A protein surface that mixes charged side chains with a small hydrophobic patch poses a chemical problem: a binder has to cover the nonpolar atoms while compensating any charges that it takes out of water. The site considered here, on acetyl-coenzyme A synthetase, spread such a mixture over a helix and nearby loops. The binder was a helical miniprotein of 90 residues. All structures and binding effects described here were computed, and none was measured.

Target sequence: MESALVSHQAVAEAAVIGKPEPMKGNIIKAFVILRVGFSPSEKLKSDLIYHVRMTLGPIAMPSEIEFVDKLPKTRSGKIMRRVLKAKEMGIDPGDVSTLEE

Starting binder: SAREYYLNRFDELAEASAEIFKESASKKDYKRFLKIAKKAAKLVKKNYKALLQIVLQLEEIVEFHQEGEITEEDFKEQLKVLNSTLKKYQ

Folding the sequences together gives this model.
């Protein structure tokens, strides 16, 4: 799903997590950094969902998209999905000593 | 509920980590991990948020190890840290 999002012309980076949702159990949320020249909008969210559907098929669609300015990463550039998940769950992410600013 | 979701995910992640650990670690370390994971499952009702934090950390180190981001030695050391954290809730 992340590769499908990044293949869209507006997307610079993407990270995908599973998160709990009271009515649906578990949903997929995408965090997207836009390329220069593109602005957050509900239309762009719909376009990205459509793009993922057309690339991967209807089963692999994110339920939520949030536009962000940066993603939590290690110094080697690896996305720290734990930090994103902890924020979504309202819990402390734990050890962030490896987190790059 | 979110609590029930993460209780089940803890069990699933413990089994997945044990399978990786079995291939990459000594038989002794594997048995030690399983014992602690089963004790944690019993404590989850009292320590929901702390155990969610441990599940998320375990998930990350398993992912990083599978992707070659951390070494086998780093993986074992981080498991020891997680085990020590679990003991605080026994």
């Amino acid at each position: 799903m992340e590769s499908a999002l990044v293949s869209h012309q507006a997307v610079a980076e993407a990270a995908v997590i599973g998160k709990p949702e009271p009515m649906k159990g578990n949903i997929i949320k995408a965090f997207v950094i836009l390329r220069v020249g593109f602005s957050p909008s509900e239309k762009l969210k719909s376009d990205l969902i459509y793009h993922v559907r057309m690339t991967l098929g209807p089963i692999a669609m994110p339920s939520e998209i949030e536009f962000v300015d940066k993603l939590p990463k290690t110094r080697s550039g690896k996305i720290m999905r734990r930090v994103l998940k902890a924020k979504e769950m309202g819990i402390d992410p734990g050890d962030v000593s490896t987190l790059e600013e | 509920s979110a609590r029930e979701y993460y209780l089940n995910r803890f069990d699933e992640l413990a089994e997945a980590s044990a399978e990786i650990f079995k291939e990459s670690a000594s038989k002794k370390d594997y048995k030690r991990f399983l014992k602690i994971a089963k004790k944690a499952a019993k404590l989850v009702k009292k320590n929901y948020k702390a155990l969610l934090q441990i599940v998320l950390q375990l998930e990350e180190i398993v992912e990083f190890h599978q992707e070659g981001e951390i070494t086998e030695e780093d993986f074992k050391e981080q498991l020891k840290v997680l085990n020590s954290t679990l003991k605080k809730y026994q």

Each trial mutated the best binder so far, called the parent sequence, and was compared with it.

## Trial 1: Glu67 to Lys

Glu67, in the binder's third helix, formed a salt bridge with the target's Lys78. Against the parent sequence, the Lys variant was predicted to bind far more weakly. It could not be placed reliably on the target, plausibly because an attractive pair had become two repelling positive charges.

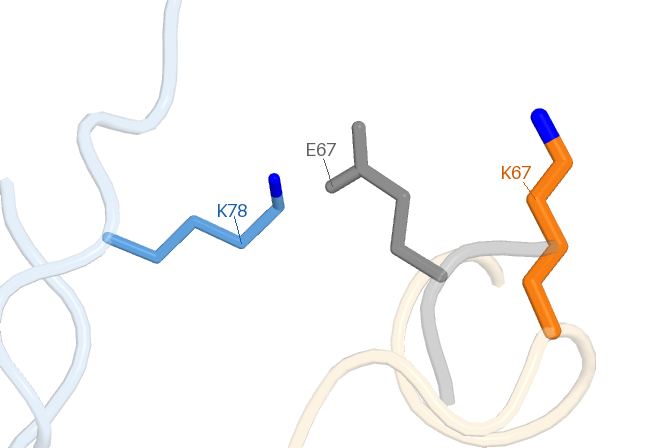
Glu67 to Lys, with the old side chain in gray, the new one in orange and the target's Lys78 in blue. Here and below, any dashes link polar atoms that lie close in one sampled model; the text counts only contacts that most of the models share.

## Trial 2: Arg9 to Glu, Glu60 to His, Glu69 to Arg

Arg9 lay near the target's like-charged Lys85, and Glu60 paired with its Arg82. Glu69, in a loop, hydrogen-bonded to target Ser76 and rested against Lys78. There was reason to expect much weaker binding from these mutations. No dependable complex emerged. Removing acids beside basic residues may have outweighed any relief of repulsion, but the effects were not separated.

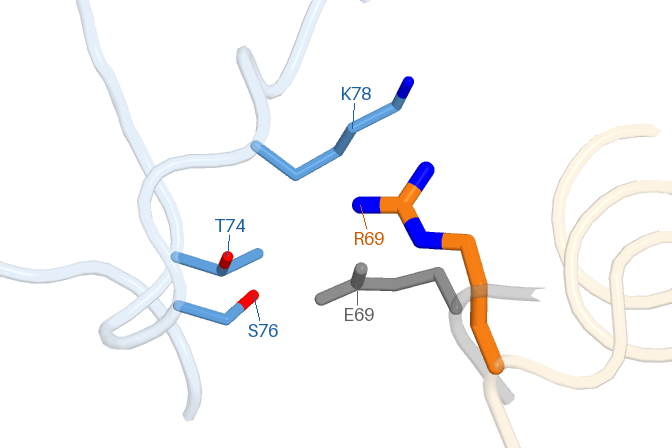
Glu69 to Arg, overlaid on the parent's pose, with target Thr74, Ser76 and Lys78.

## Trial 3: Gln53 to Glu

Gln53, in helix 3, hydrogen-bonded to the backbone of the target's Asp92. The Glu form was predicted to grip much less tightly, and its placement was uncertain. Unlike an amide, a carboxylate cannot donate a hydrogen bond, and this one may also have repelled Asp92.

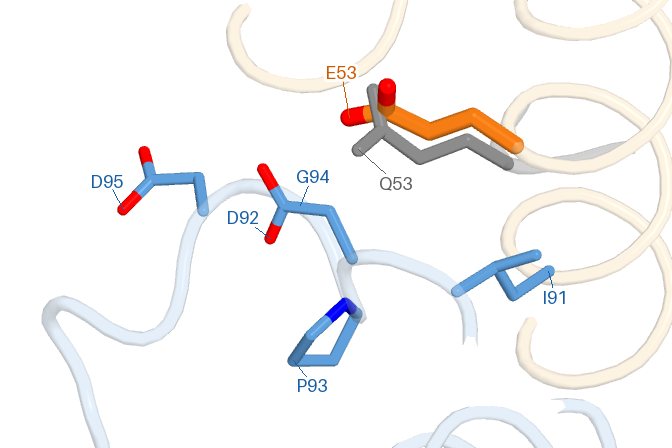
Gln53 to Glu, with the target's stretch from Ile91 to Asp95.

## Trial 4: Gln57 to Glu, Phe64 to His, Glu67 to Met

Along helix 3, Gln57 touched target Arg82, Phe64 covered target Thr74 and Lys78, and Glu67 paired with that lysine. The variant was expected to fall far short of the parent sequence in binding. It lacked a trustworthy bound structure. Losing the phenyl ring or the salt bridge could have contributed.

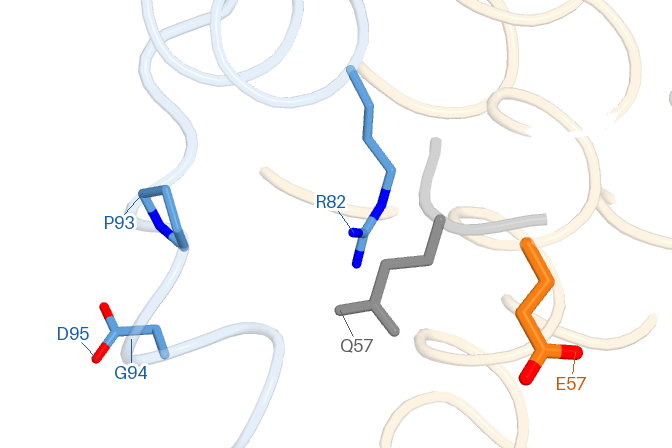
Gln57 to Glu, with target Arg82, Pro93, Gly94 and Asp95.

## Trial 5: Tyr6 to Ile

Tyr6, in helix 1, lay against the target's Pro20 and Met89. With this mutation, predicted binding improved greatly. Ile6 made no lasting target contact, and binder Ala2 lost its contact with Pro20, so the contacts did not explain the gain. Perhaps removing the bulky ring let the rest of the binder settle better. The mutation was carried forward.

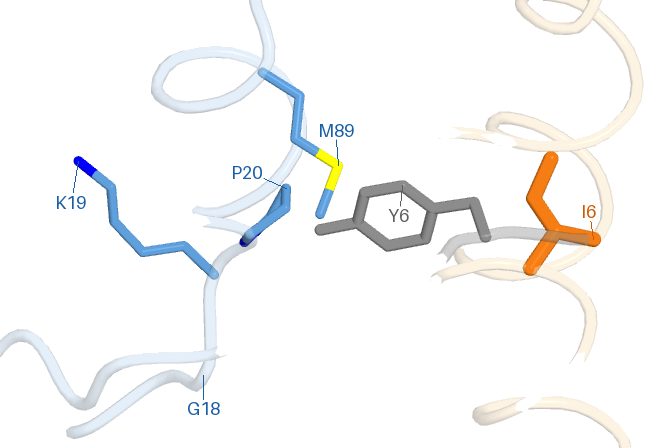
Tyr6 to Ile, with target Gly18, Lys19, Pro20 and Met89.

## Trial 6: Leu52 to Met, Glu59 to Asp, Glu60 to Val

In helix 3, Leu52 touched target Ile91, while Glu59 and Glu60 formed salt bridges with target Lys85 and Arg82, respectively. Compared with its new parent, the variant was predicted to bind far more weakly. No clear binding arrangement was found. Shortening one acid and removing the other may have disrupted the charge pairing, although Met52 could have shared the blame.

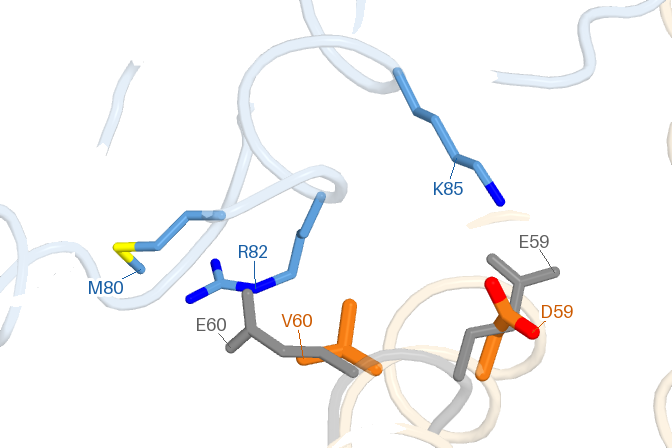
Glu60 to Val and Glu59 to Asp, overlaid on the parent's pose, with target Met80, Arg82 and Lys85.

## Trial 7: Glu67 to Lys

With Ile6 in place, Glu67 still paired with the target's Lys78. There was reason to expect this charge reversal to weaken binding greatly. Placement was again unreliable, consistent with repulsion between the lysines.

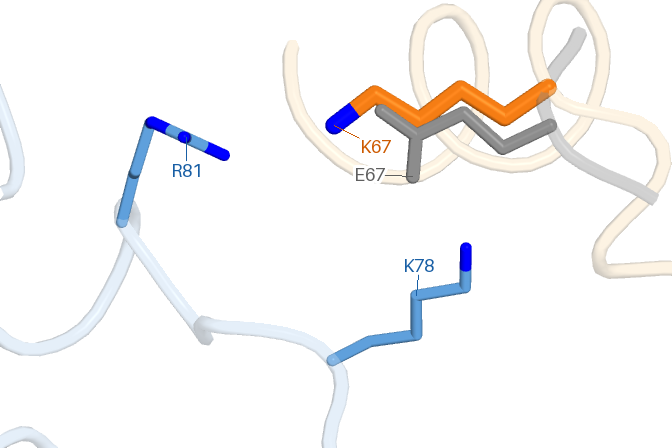
Glu67 to Lys, overlaid on the parent's pose, with target Lys78 and Arg81.

## Trial 8: Tyr5 to Phe, Phe64 to Trp, Glu69 to Gln

Tyr5, in helix 1, touched target Pro20 and Met89. Phe64 lay on target Thr74 and Lys78, while Glu69 touched that lysine and hydrogen-bonded to target Thr74 and Ser76. This form was modelled as gripping far less tightly, and its contacts could not be assigned. Each change looked conservative, but a larger ring or a lost charge may have suited the target's loop poorly.

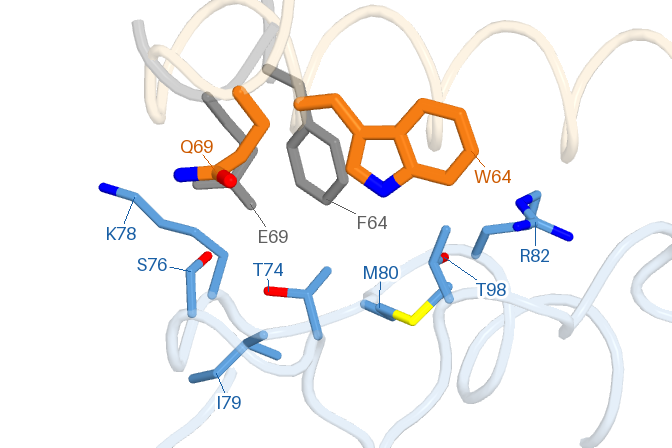
Glu69 to Gln and Phe64 to Trp, overlaid on the parent's pose, with target residues including Thr74, Ser76 and Lys78.

## Trial 9: Glu67 to Met

Here Glu67, the partner of target Lys78, became an uncharged residue. The variant was expected to fall well short of the parent sequence in binding. It had no convincing bound position. Since Met added no positive charge, losing the salt bridge appeared costly in itself, at least in this parent.

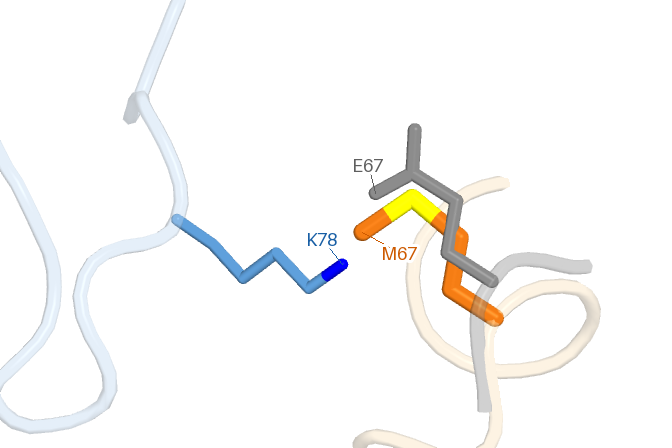
Glu67 to Met, overlaid on the parent's pose, with target Lys78.

## Trial 10: Leu52 to Ile

Leu52 made a hydrophobic contact with the target's Ile91. On exchanging it for its isomer, predicted binding suffered greatly. Yet Ile52 touched both Met89 and Ile91 of the target, and binder Gln53 gained packing against target Asp92. These contacts did not explain the loss; branching nearer the backbone may have fitted the helix less well.

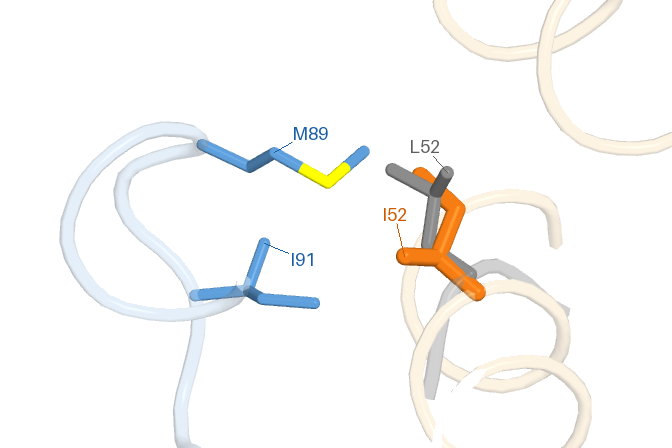
Leu52 to Ile, with target Met89 and Ile91.

## Trial 11: Glu59 to Gly

Glu59 formed a salt bridge with the target's Lys85. Relative to the parent sequence, the Gly variant was predicted to bind much more weakly. Its position on the target was unresolved. Glycine removed the charge and probably also destabilized helix 3 through its backbone flexibility.

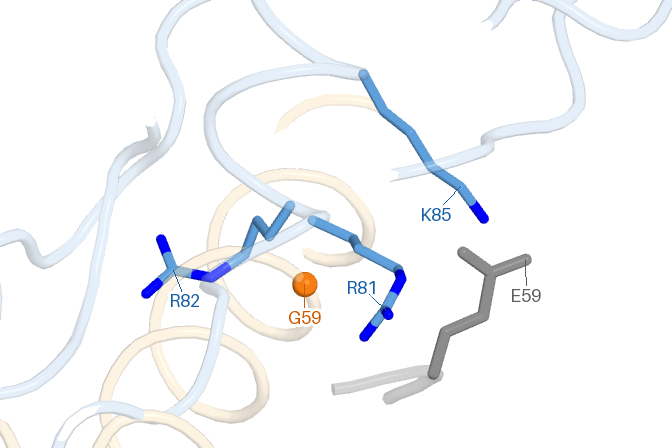
Glu59 to Gly, overlaid on the parent's pose, with target Arg81, Arg82 and Lys85.

## Trial 12: Glu69 to Pro

From the loop after helix 3, Glu69 hydrogen-bonded to target Thr74 and Ser76 and touched Lys78. There was reason to expect stronger binding with Pro. The binder shifted, and the backbone of Pro69 hydrogen-bonded to Lys78. Binder Glu63 gained packing against target Arg81 and a salt bridge with Lys85, and binder Gln53 settled against target Asp92. Meanwhile, binder Tyr5 left target Pro20 and Met89, and binder Lys49 left target Ile91. Proline restricts the backbone and may have held the loop in a favorable shape. The mutation was kept.

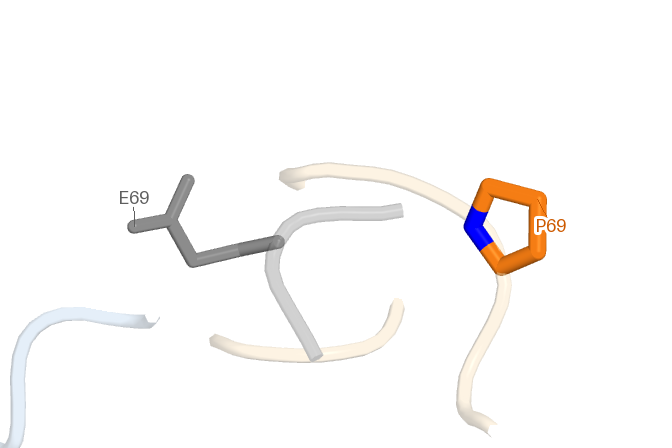
Glu69 to Pro, with the old binder overlaid on the new pose and no target residue near enough to be drawn.

## Trial 13: Glu67 to Ala, Ile70 to Asp, Glu77 to Asp

In the shifted complex, Glu67 paired with target Arg81. Ile70, in the loop, had no persistent partner, and Glu77, in helix 4, touched target Thr98. This form was predicted to grip more tightly. Ala67 made no stable contact, Asp70 just grazed target Lys78, and Asp77 stayed against Thr98. The shift may have made Glu67 dispensable, and Asp70 may have added attraction, but no single mutation could be credited. All three entered the parent sequence.

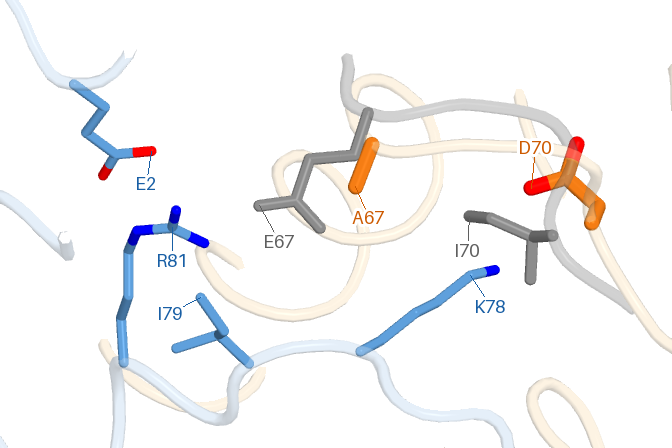
Glu67 to Ala and Ile70 to Asp, with target Glu2, Lys78, Ile79 and Arg81.

## Trial 14: Glu60 to Gln, Gly68 to Glu, Lys80 to His

Glu60 formed a salt bridge with target Arg82, the loop residue Gly68 brushed target Lys78, and Lys80, in helix 4, hydrogen-bonded to target Ser97. The variant was expected to fall far below the parent sequence in binding. Gln60 hydrogen-bonded to Arg82, Glu68 lay against Lys78, and His80 hydrogen-bonded to target Asp95 and Ser97. Despite further contacts from helix 4, binder Leu56 and Gln57 lost their packing against Arg82, and Leu56 also left target Met89. Peripheral gains seemingly could not repay a weakened center.

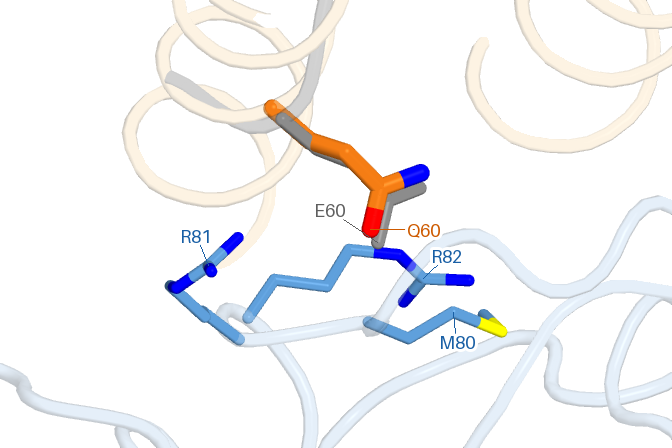
Glu60 to Gln, with target Met80, Arg81 and Arg82.

## Trial 15: Asp77 to Gln

Asp77 rested against the target's Thr98. With Gln there, predicted binding was essentially unaffected. The contact persisted, suggesting that it did not require a charge. The parent sequence kept Asp77.

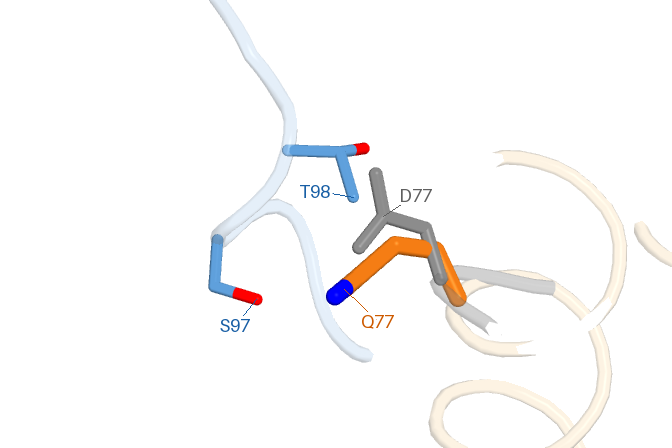
Asp77 to Gln, with target Ser97 and Thr98.

## Trial 16: Phe64 to Asp

Phe64 covered the target's Thr74 and Lys78. Against the parent sequence, the Asp variant was predicted to bind far more weakly. Asp64 touched Lys78 and made a backbone hydrogen bond with it, but no longer reached Thr74. A small, strongly hydrated acid was probably a poor substitute for a broad nonpolar ring, even beside a lysine.

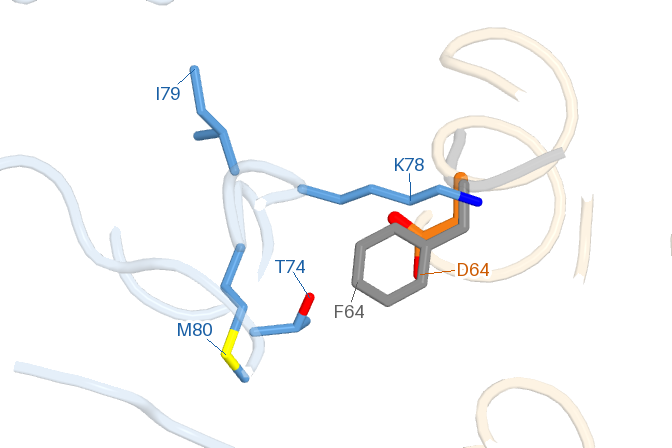
Phe64 to Asp, with target Thr74, Lys78, Ile79 and Met80.

## What the predictions favored

The best design came from trial 13 and was predicted to bind far better than the start. It carried Tyr6 to Ile, Glu67 to Ala, Glu69 to Pro, Ile70 to Asp and Glu77 to Asp.

Final binder: SAREYILNRFDELAEASAEIFKESASKKDYKRFLKIAKKAAKLVKKNYKALLQIVLQLEEIVEFHQAGPDTEEDFKDQLKVLNSTLKKYQ

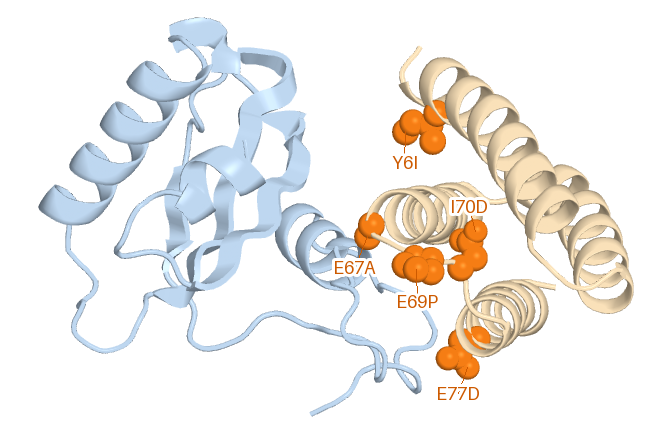
The final complex, with the target in pale blue, the binder in pale orange and side chains that differ from the start as orange spheres.

Helix 3 carried most of the modelled interface, with Leu56 lying across the target's Arg82, Lys85, Ala86, Met89 and Ile91. From helix 4, Asp74 and Lys88 added salt bridges to target Lys78 and Asp92, respectively, although none of these three binder positions was varied.

The predictions favored glutamates at binder positions 59, 60 and 63, facing the target's Arg81, Arg82 and Lys85, together with Leu at 52, a neutral amide at 53 and a phenyl ring at 64. They preferred Ile to Tyr at 6 and Pro to Glu at 69, and accepted either Asp or Gln at 77. They disfavored removing Glu67 while it paired with target Lys78, and placing Ile at 52, Gly at 59, or an acid at 53 or 64.